User: The target is glycerophosphoryl diester phosphodiesterase from Rhodobacterales.

Target sequence: MKIVDSPLIAHRGASAVSPENTLVAVELAAKMGARWIETDVRLTADGGLVIIHDAMLDRTTSGSGRVISTSTETICGLDAGSWFSPEFANARVPDLRSYLQCVLDCGLSLQLELKENVGREEDLVAAVIAELQTTWPLGDRGLFLSGFSERITRTCAAALPDVPRALATEFLPKDPKARLSEARCQILHVQADVTSPEDLKPYADIEIAVATINDAEMADRFLKAGVTSILSDQVDLLANSPT

Starting minibinder: MKERILRQMAEVIEELPDAIEEYHRIHRHHHGDREGRRELKDLRNTITRLVAKLIRLLDMYNRASNGDDDDDRRP

Computed backbone of the complex, before any changes:
Amino acid sequence: MKIVDSPLIAHRGASAVSPENTLVAVELAAKMGARWIETDVRLTADGGLVIIHDAMLDRTTSGSGRVISTSTETICGLDAGSWFSPEFANARVPDLRSYLQCVLDCGLSLQLELKENVGREEDLVAAVIAELQTTWPLGDRGLFLSGFSERITRTCAAALPDVPRALATEFLPKDPKARLSEARCQILHVQADVTSPEDLKPYADIEIAVATINDAEMADRFLKAGVTSILSDQVDLLANSPT
Amino acid sequence: MKERILRQMAEVIEELPDAIEEYHRIHRHHHGDREGRRELKDLRNTITRLVAKLIRLLDMYNRASNGDDDDDRRP
């Protein structure tokens, strides 16, 4: 039985048409018909949690410098939308709590990716788990955690064994089942730019997602090869695909 | 497209020294005990992953630079 019940996960929200990892990107993804959304969470200087992909503030905010070295209050005050378009100048970097509430209010299921700093893995996991236990209706809304670090995924498994996990990988592992077992994960995520649909056909019995696909023909090829879902910046990507 | 790839490569380059610095710290103080050996293995895996990401990004950059315009539309 598949954990993700949609062929598409909205990568950082409706990120092709709005600023990634913002509340407006959540709202727009829901309006456009998404059922699953993906986001990234990082630890701040004061132990808070913010929704941002990069370790640096510079690409997607009005700020500069390292997320881990900046207070939550400072980060959450930054303009997170103008880099995309001036019409989004009021968008801010969300904290995790505000983001989770927005996702719940929009009726979406969530992939939450934990983006660690070396040496702070357990601090990040502990903070995320505490927030999920407070804010997220565990067991009643679709949720899985993901990460590239087996240290992160194993720590999550120890603290929340009933919440599913995905292991993200840079290259398709030589033995995907063994890697998932070692990482205590149920889902494998692979990179579209180094993985072909043909590479994945032997693994149709594994729940696999492919990131990031913004071409409808390529999405169709991966799904026909048995891939469970694709991560896409274009929420409506599959609506325009030939069946 | 190529600018987005270079930005991602720059992020990896910023993260790699942190991993190496932590490796040296653990090795200097804890390499002889079980917990220290586990942490060093985890750090070697992290360093390997960051290098793998850099290799993947460089490959994407090179394909974009060799005039394959269809690949330039990929994220």

Expert: All structures here are computed, and every statement about binding is a prediction from a modeled interface, not a measurement.

User: How does the binder fare with Glu15 to His, Arg49 to Ala and Arg74 to Glu?

Expert: It scores below the starting design and sits differently. Arg49, in the binder's second helix, forms a salt bridge with target Glu116 and packs against Phe148; alanine does neither. New contacts with the target (Ala49 with Asp193, His15 with Phe171, Glu74 with Arg12 and Gln191) apparently don't compensate.

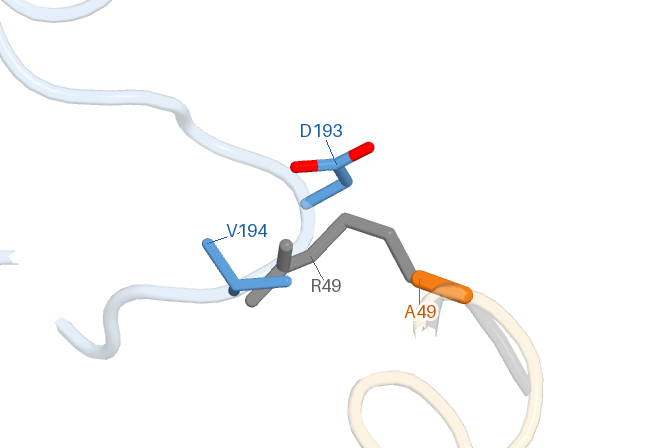
Arg49 to Ala near target Asp193 and Val194, with the old side chain gray, the new orange and target residues blue. Here and below, any dashes link polar atoms that lie close in one sampled model; the description keeps to bonds found in a majority of the models.

User: What about Thr46 to Val, Ala52 to Ile and Arg56 to Met?

Expert: The variant ranks far lower, with no reliable placement. Binder Arg56 pairs with target Glu170 and Asp193 while resting against Phe171, Gln191 and Val194. Methionine lacks that charge, and isoleucine may crowd the spot where Ala52 meets target Glu170 and Phe171.

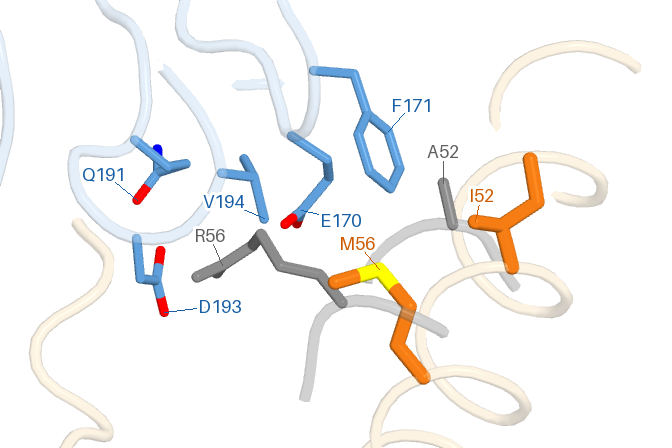
Arg56 to Met and Ala52 to Ile beside target Glu170, Phe171 and Asp193.

User: And Glu15 to Tyr, Arg38 to Gln and Arg56 to Asn?

Expert: These are predicted to weaken binding greatly, and the pose is uncertain. Short, neutral asparagine cannot replace Arg56's salt bridges, the likeliest cause.

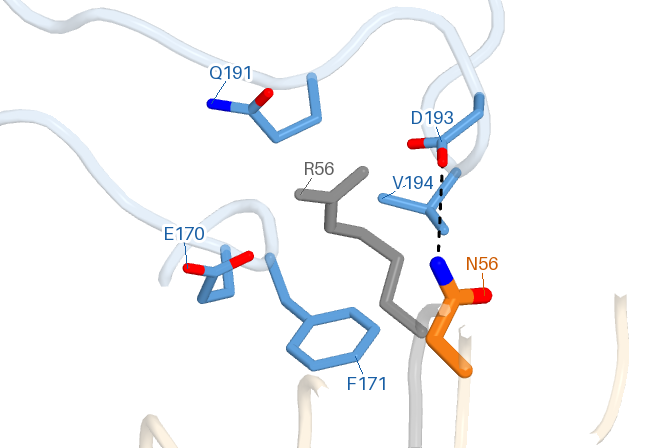
Arg56 to Asn near target Glu170 and Asp193.

User: What do Arg7 to Lys, Glu22 to Ser and Leu43 to Phe do?

Expert: The ranking stays level, so they aren't kept. The binder's first helix loses contact with target Arg59, Val118 and Arg66, while Phe43, on the second, settles against Val118. These changes may offset each other.

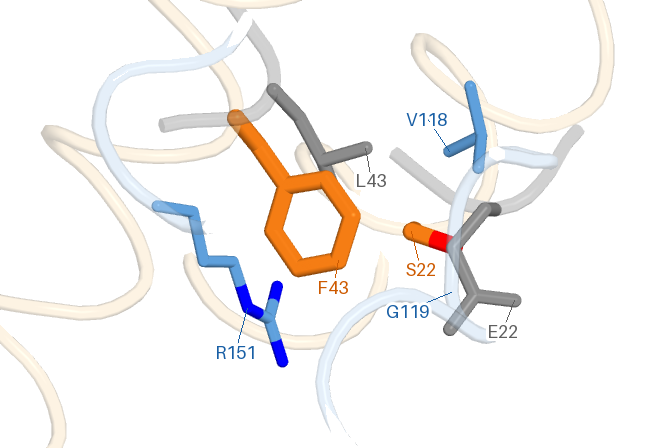
Leu43 to Phe and Glu22 to Ser near target Val118 and Gly119.

User: How about Arg38 to Glu, Lys53 to Arg and Arg63 to Tyr?

Expert: It scores about the same, and the start remains the best design so far. Binder Arg53 adds a salt bridge with target Glu170, and Glu38 removes a positive charge near target Arg154, but Tyr63 loses a hydrogen bond to the target's Asp193 backbone.

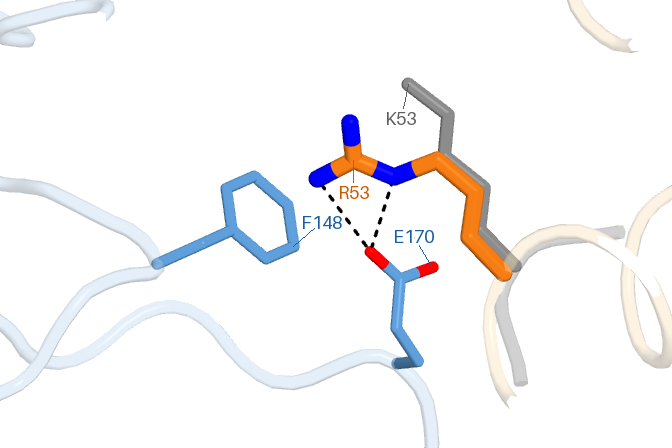
Lys53 to Arg beside target Glu170 and Phe148.

User: What happens with Arg7 to Gln, Asp42 to Tyr and Lys53 to Ile?

Expert: The variant is far less likely to bind, by the model, and has no dependable pose. Binder Asp42 lies against target Arg151, and Lys53 against target Glu170, so losing these complementary charges plausibly hurts.

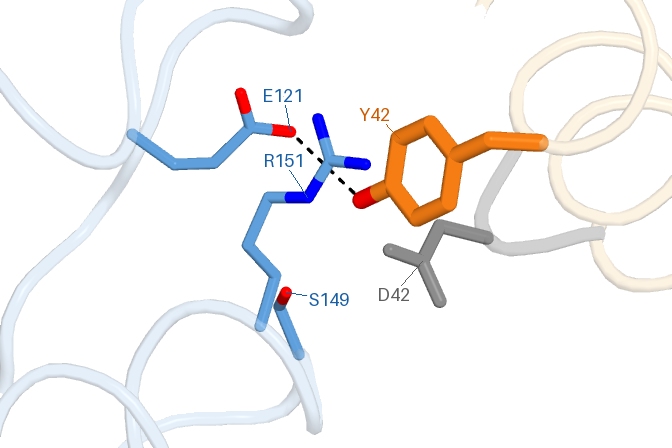
Asp42 to Tyr near target Glu121, Ser149 and Arg151.

User: And Asp18 to Glu, Glu39 to His and Arg56 to Gln?

Expert: It ranks far lower. Binder Glu18 keeps the salt bridge with target Arg66, and His39 leans on target Arg151. Gln56, however, only grazes target Glu170, Phe171 and Asp193, again suggesting that this acidic site needs arginine's reach and charge.

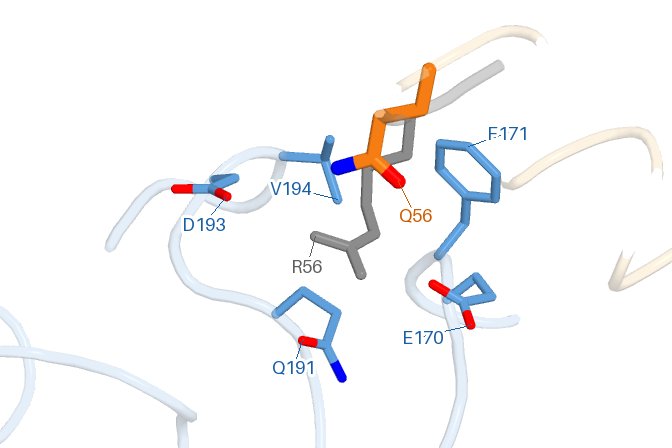
Arg56 to Gln facing target Glu170, Phe171 and Asp193.

User: What about Glu22 to Arg, Arg49 to His and Arg63 to Met?

Expert: Together they are predicted to weaken binding. Binder His49 touches target Phe148 and Glu170 but gives up the Glu116 salt bridge, perhaps the main cost. Arg22 only brushes target Val118, and Met63 loses the backbone hydrogen bond.

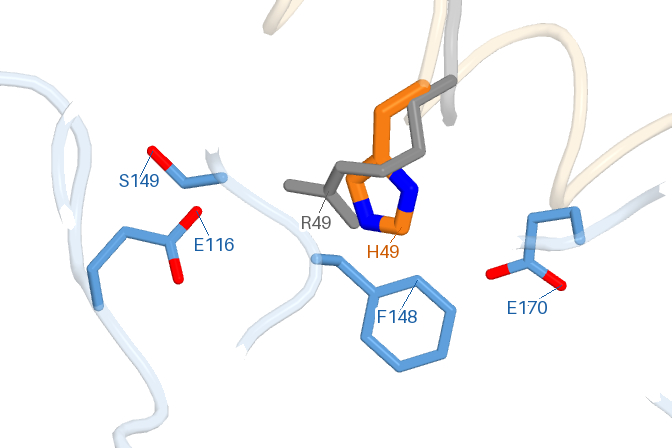
Arg49 to His among target Glu116, Phe148 and Glu170.

User: How do Glu22 to Tyr, Arg49 to Tyr and Lys53 to Met fare?

Expert: They score far below the start, without a trustworthy pose. The binder loses positive charges facing target Glu116 and Glu170, which probably matters.

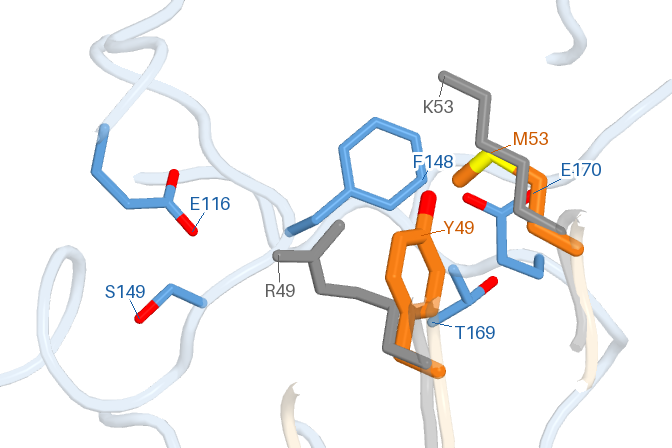
Arg49 to Tyr and Lys53 to Met near target Glu116 and Glu170, overlaid on the earlier pose.

User: And Arg38 to Gln, Arg73 to Pro and Pro75 to Ser?

Expert: This variant ranks higher and becomes the best design so far. Neutral Gln38 may relieve repulsion from target Arg154, though earlier variants that removed Arg38 didn't improve. Binder positions 73 and 75, in the tail, make no lasting target contact, so contacts don't explain their part.

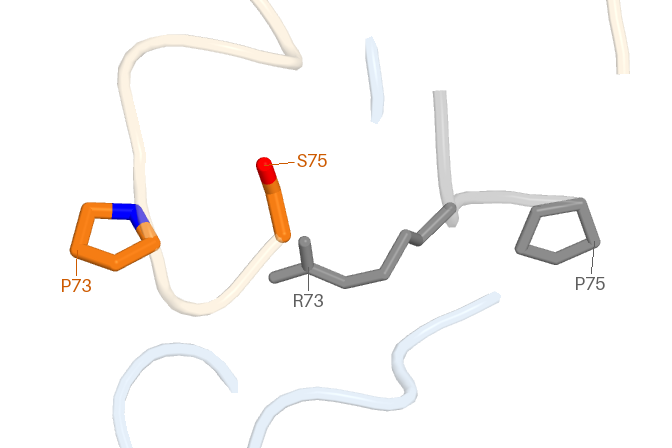
Arg73 to Pro and Pro75 to Ser, with no target residue close enough to draw.

User: From that design, what about Glu11 to Phe, Glu39 to Gln and Met60 to Glu?

Expert: It scores far below the best design so far. Binder Phe11 trades contact with target Met56 for Ala55, and Gln39 loses a salt bridge with target Arg151. Glu60 no longer rests on target Asp193, possibly because the acids repel.

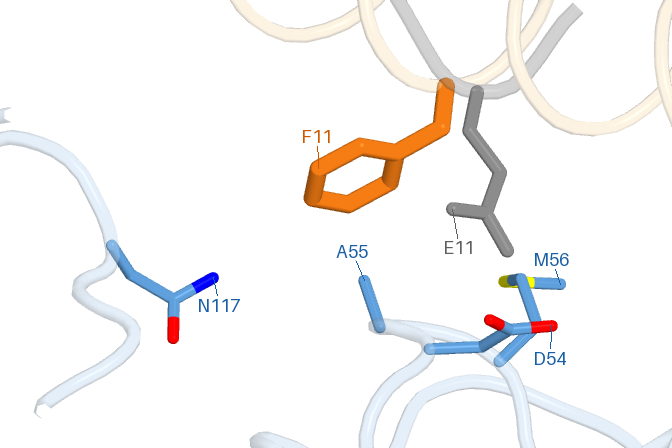
Glu11 to Phe beside target Asp54, Ala55 and Met56.

User: What do Glu22 to Gln, Asp42 to Glu and Arg56 to Glu do?

Expert: Predicted binding weakens sharply, and no clear pose emerges. Binder Glu56 would put a negative charge beside target Glu170 and Asp193, the likely problem. Lengthening binder Asp42 could also disturb its salt bridge with target Arg154.

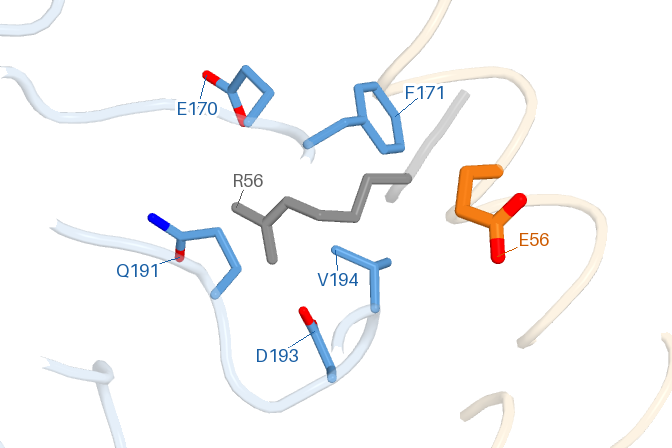
Arg56 to Glu near target Glu170 and Asp193.

User: And Glu22 to Phe, Ile55 to Leu and Arg74 to Asp?

Expert: The ranking is essentially unchanged, so none is kept. Binder Phe22 covers target Val118 and Gly119, a suitably nonpolar patch, while Leu55 and Asp74 make no stable target contact.

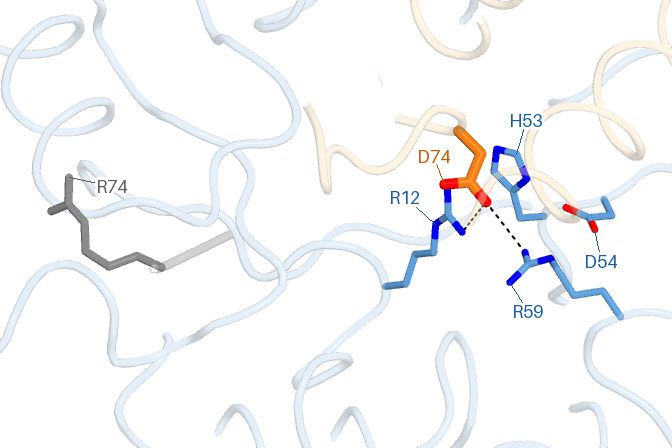
Arg74 to Asp, with target Arg12, His53, Asp54 and Arg59.

User: How about Glu11 to Tyr, Ala52 to Val and Arg63 to Ile?

Expert: By the model, this is much less likely to bind, and its placement is uncertain. Binder Arg63 pairs with target Asp193 in the best design so far, which isoleucine cannot do. Tyr11 and Val52 also add bulk where room may be short.

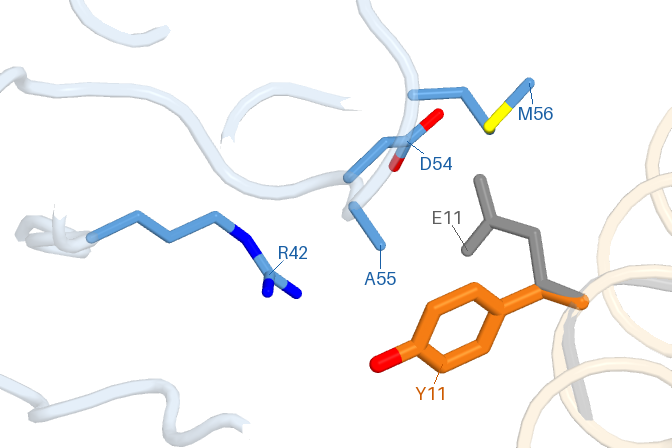
Glu11 to Tyr near target Asp54, Ala55 and Met56, overlaid on the earlier pose.

User: What about Glu11 to Asn, Arg49 to Trp and Ile55 to Tyr?

Expert: It ranks far lower, with no settled pose. Binder Arg49 pairs with target Glu116 and hydrogen-bonds to Phe148's backbone; bulky, uncharged tryptophan is probably a poor substitute.

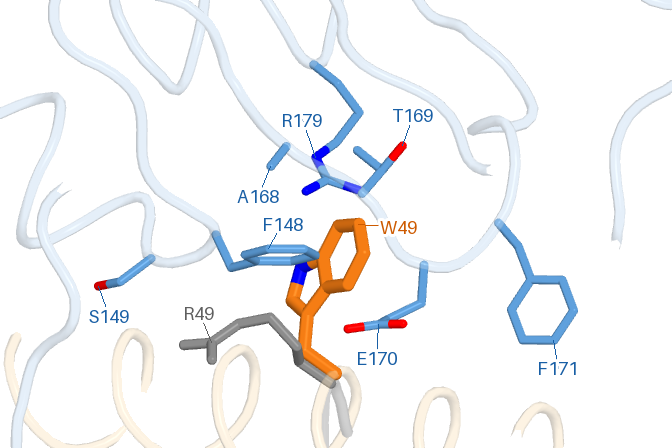
Arg49 to Trp near target Phe148, Ser149 and Glu170, overlaid on the earlier pose.

User: And Arg4 to Gln, Glu11 to Ser and Glu22 to Phe?

Expert: These are predicted to strengthen binding, and the variant becomes the best design so far. Binder Arg4 sat near target Arg59, and Glu11 near target Asp54, both like-charge pairings. Now Gln4 hydrogen-bonds to Arg59 and touches target Trp83, while little Ser11 hydrogen-bonds to the target backbone at Ala55 and Met56. Phe22 again covers target Val118 and Gly119, and binder Gln8, Glu14 and Glu15 gain contacts. Less repulsion plausibly lets the first helix nestle closer, though no edit is isolated.

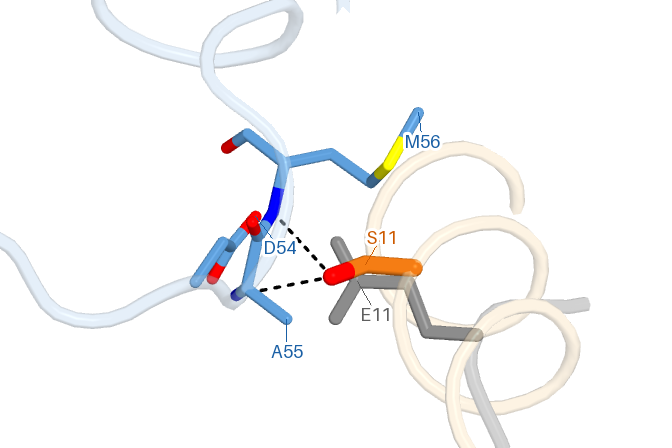
Glu11 to Ser against target Asp54, Ala55 and Met56.

User: From there, what do Gln4 to Tyr, Arg7 to Asn and Asp42 to Gly do?

Expert: They score far below the best design so far. Binder Tyr4 still touches target Arg59 but loses the hydrogen bond, Asn7 drops Arg7's hydrogen bond to the target's Asp58 backbone, and Gly42 loses the salt bridge with target Arg154. Binder Ser11 loses contacts too, so both helices appear loosened.

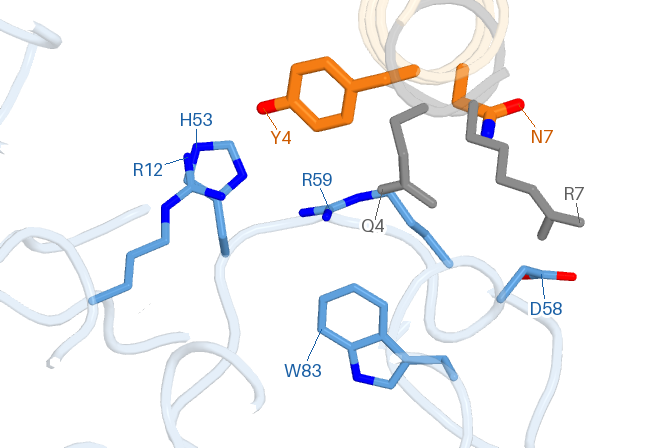
Gln4 to Tyr and Arg7 to Asn near target Asp58, Arg59 and Trp83.

User: Which design is best overall?

Expert: The one carrying Arg4 to Gln, Glu11 to Ser, Glu22 to Phe, Arg38 to Gln, Arg73 to Pro and Pro75 to Ser. It ranks far above the start, with a confidently predicted interface.

Its sequence: MKEQILRQMASVIEELPDAIEFYHRIHRHHHGDREGRQELKDLRNTITRLVAKLIRLLDMYNRASNGDDDDDPRS

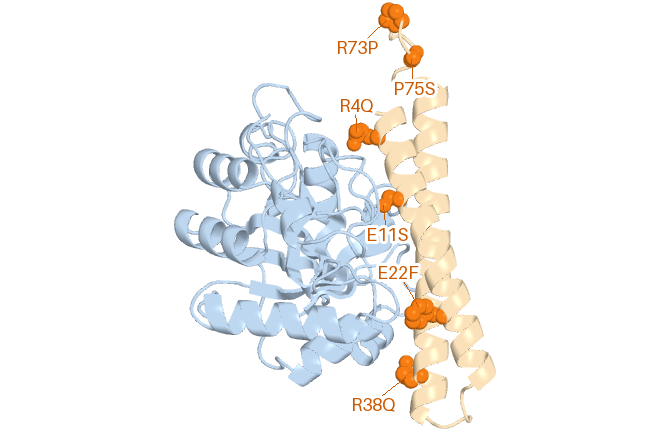
The final complex, target pale blue and binder pale orange, with changed side chains as orange spheres.

User: What does this target want from a binder?

Expert: With the caution that edits came in groups, the predictions favor a second helix that complements the target's charges. Binder Arg56 pairs with target Glu170 and Asp193, and Arg49 with target Glu116; every variant replacing either ranks lower. They also favor a small residue at binder position 52, a positive one at 53, Met60 against target Asp193, and acidic Glu39 and Asp42 facing target Arg151 and Arg154, with neutral Gln38 nearby.

On the first helix, they favor neutral hydrogen bonders, Gln4 and small Ser11, along the target's loop from Asp54 to Arg59, alongside binder Arg7 and an acid at 18 for target Arg66. Phenylalanine fits at binder position 22, though the site seems tolerant. The predictions argue against like charges facing each other, aromatic bulk at binder position 11, branching at 52, and trading the second helix's central salt bridges for hydrophobic side chains.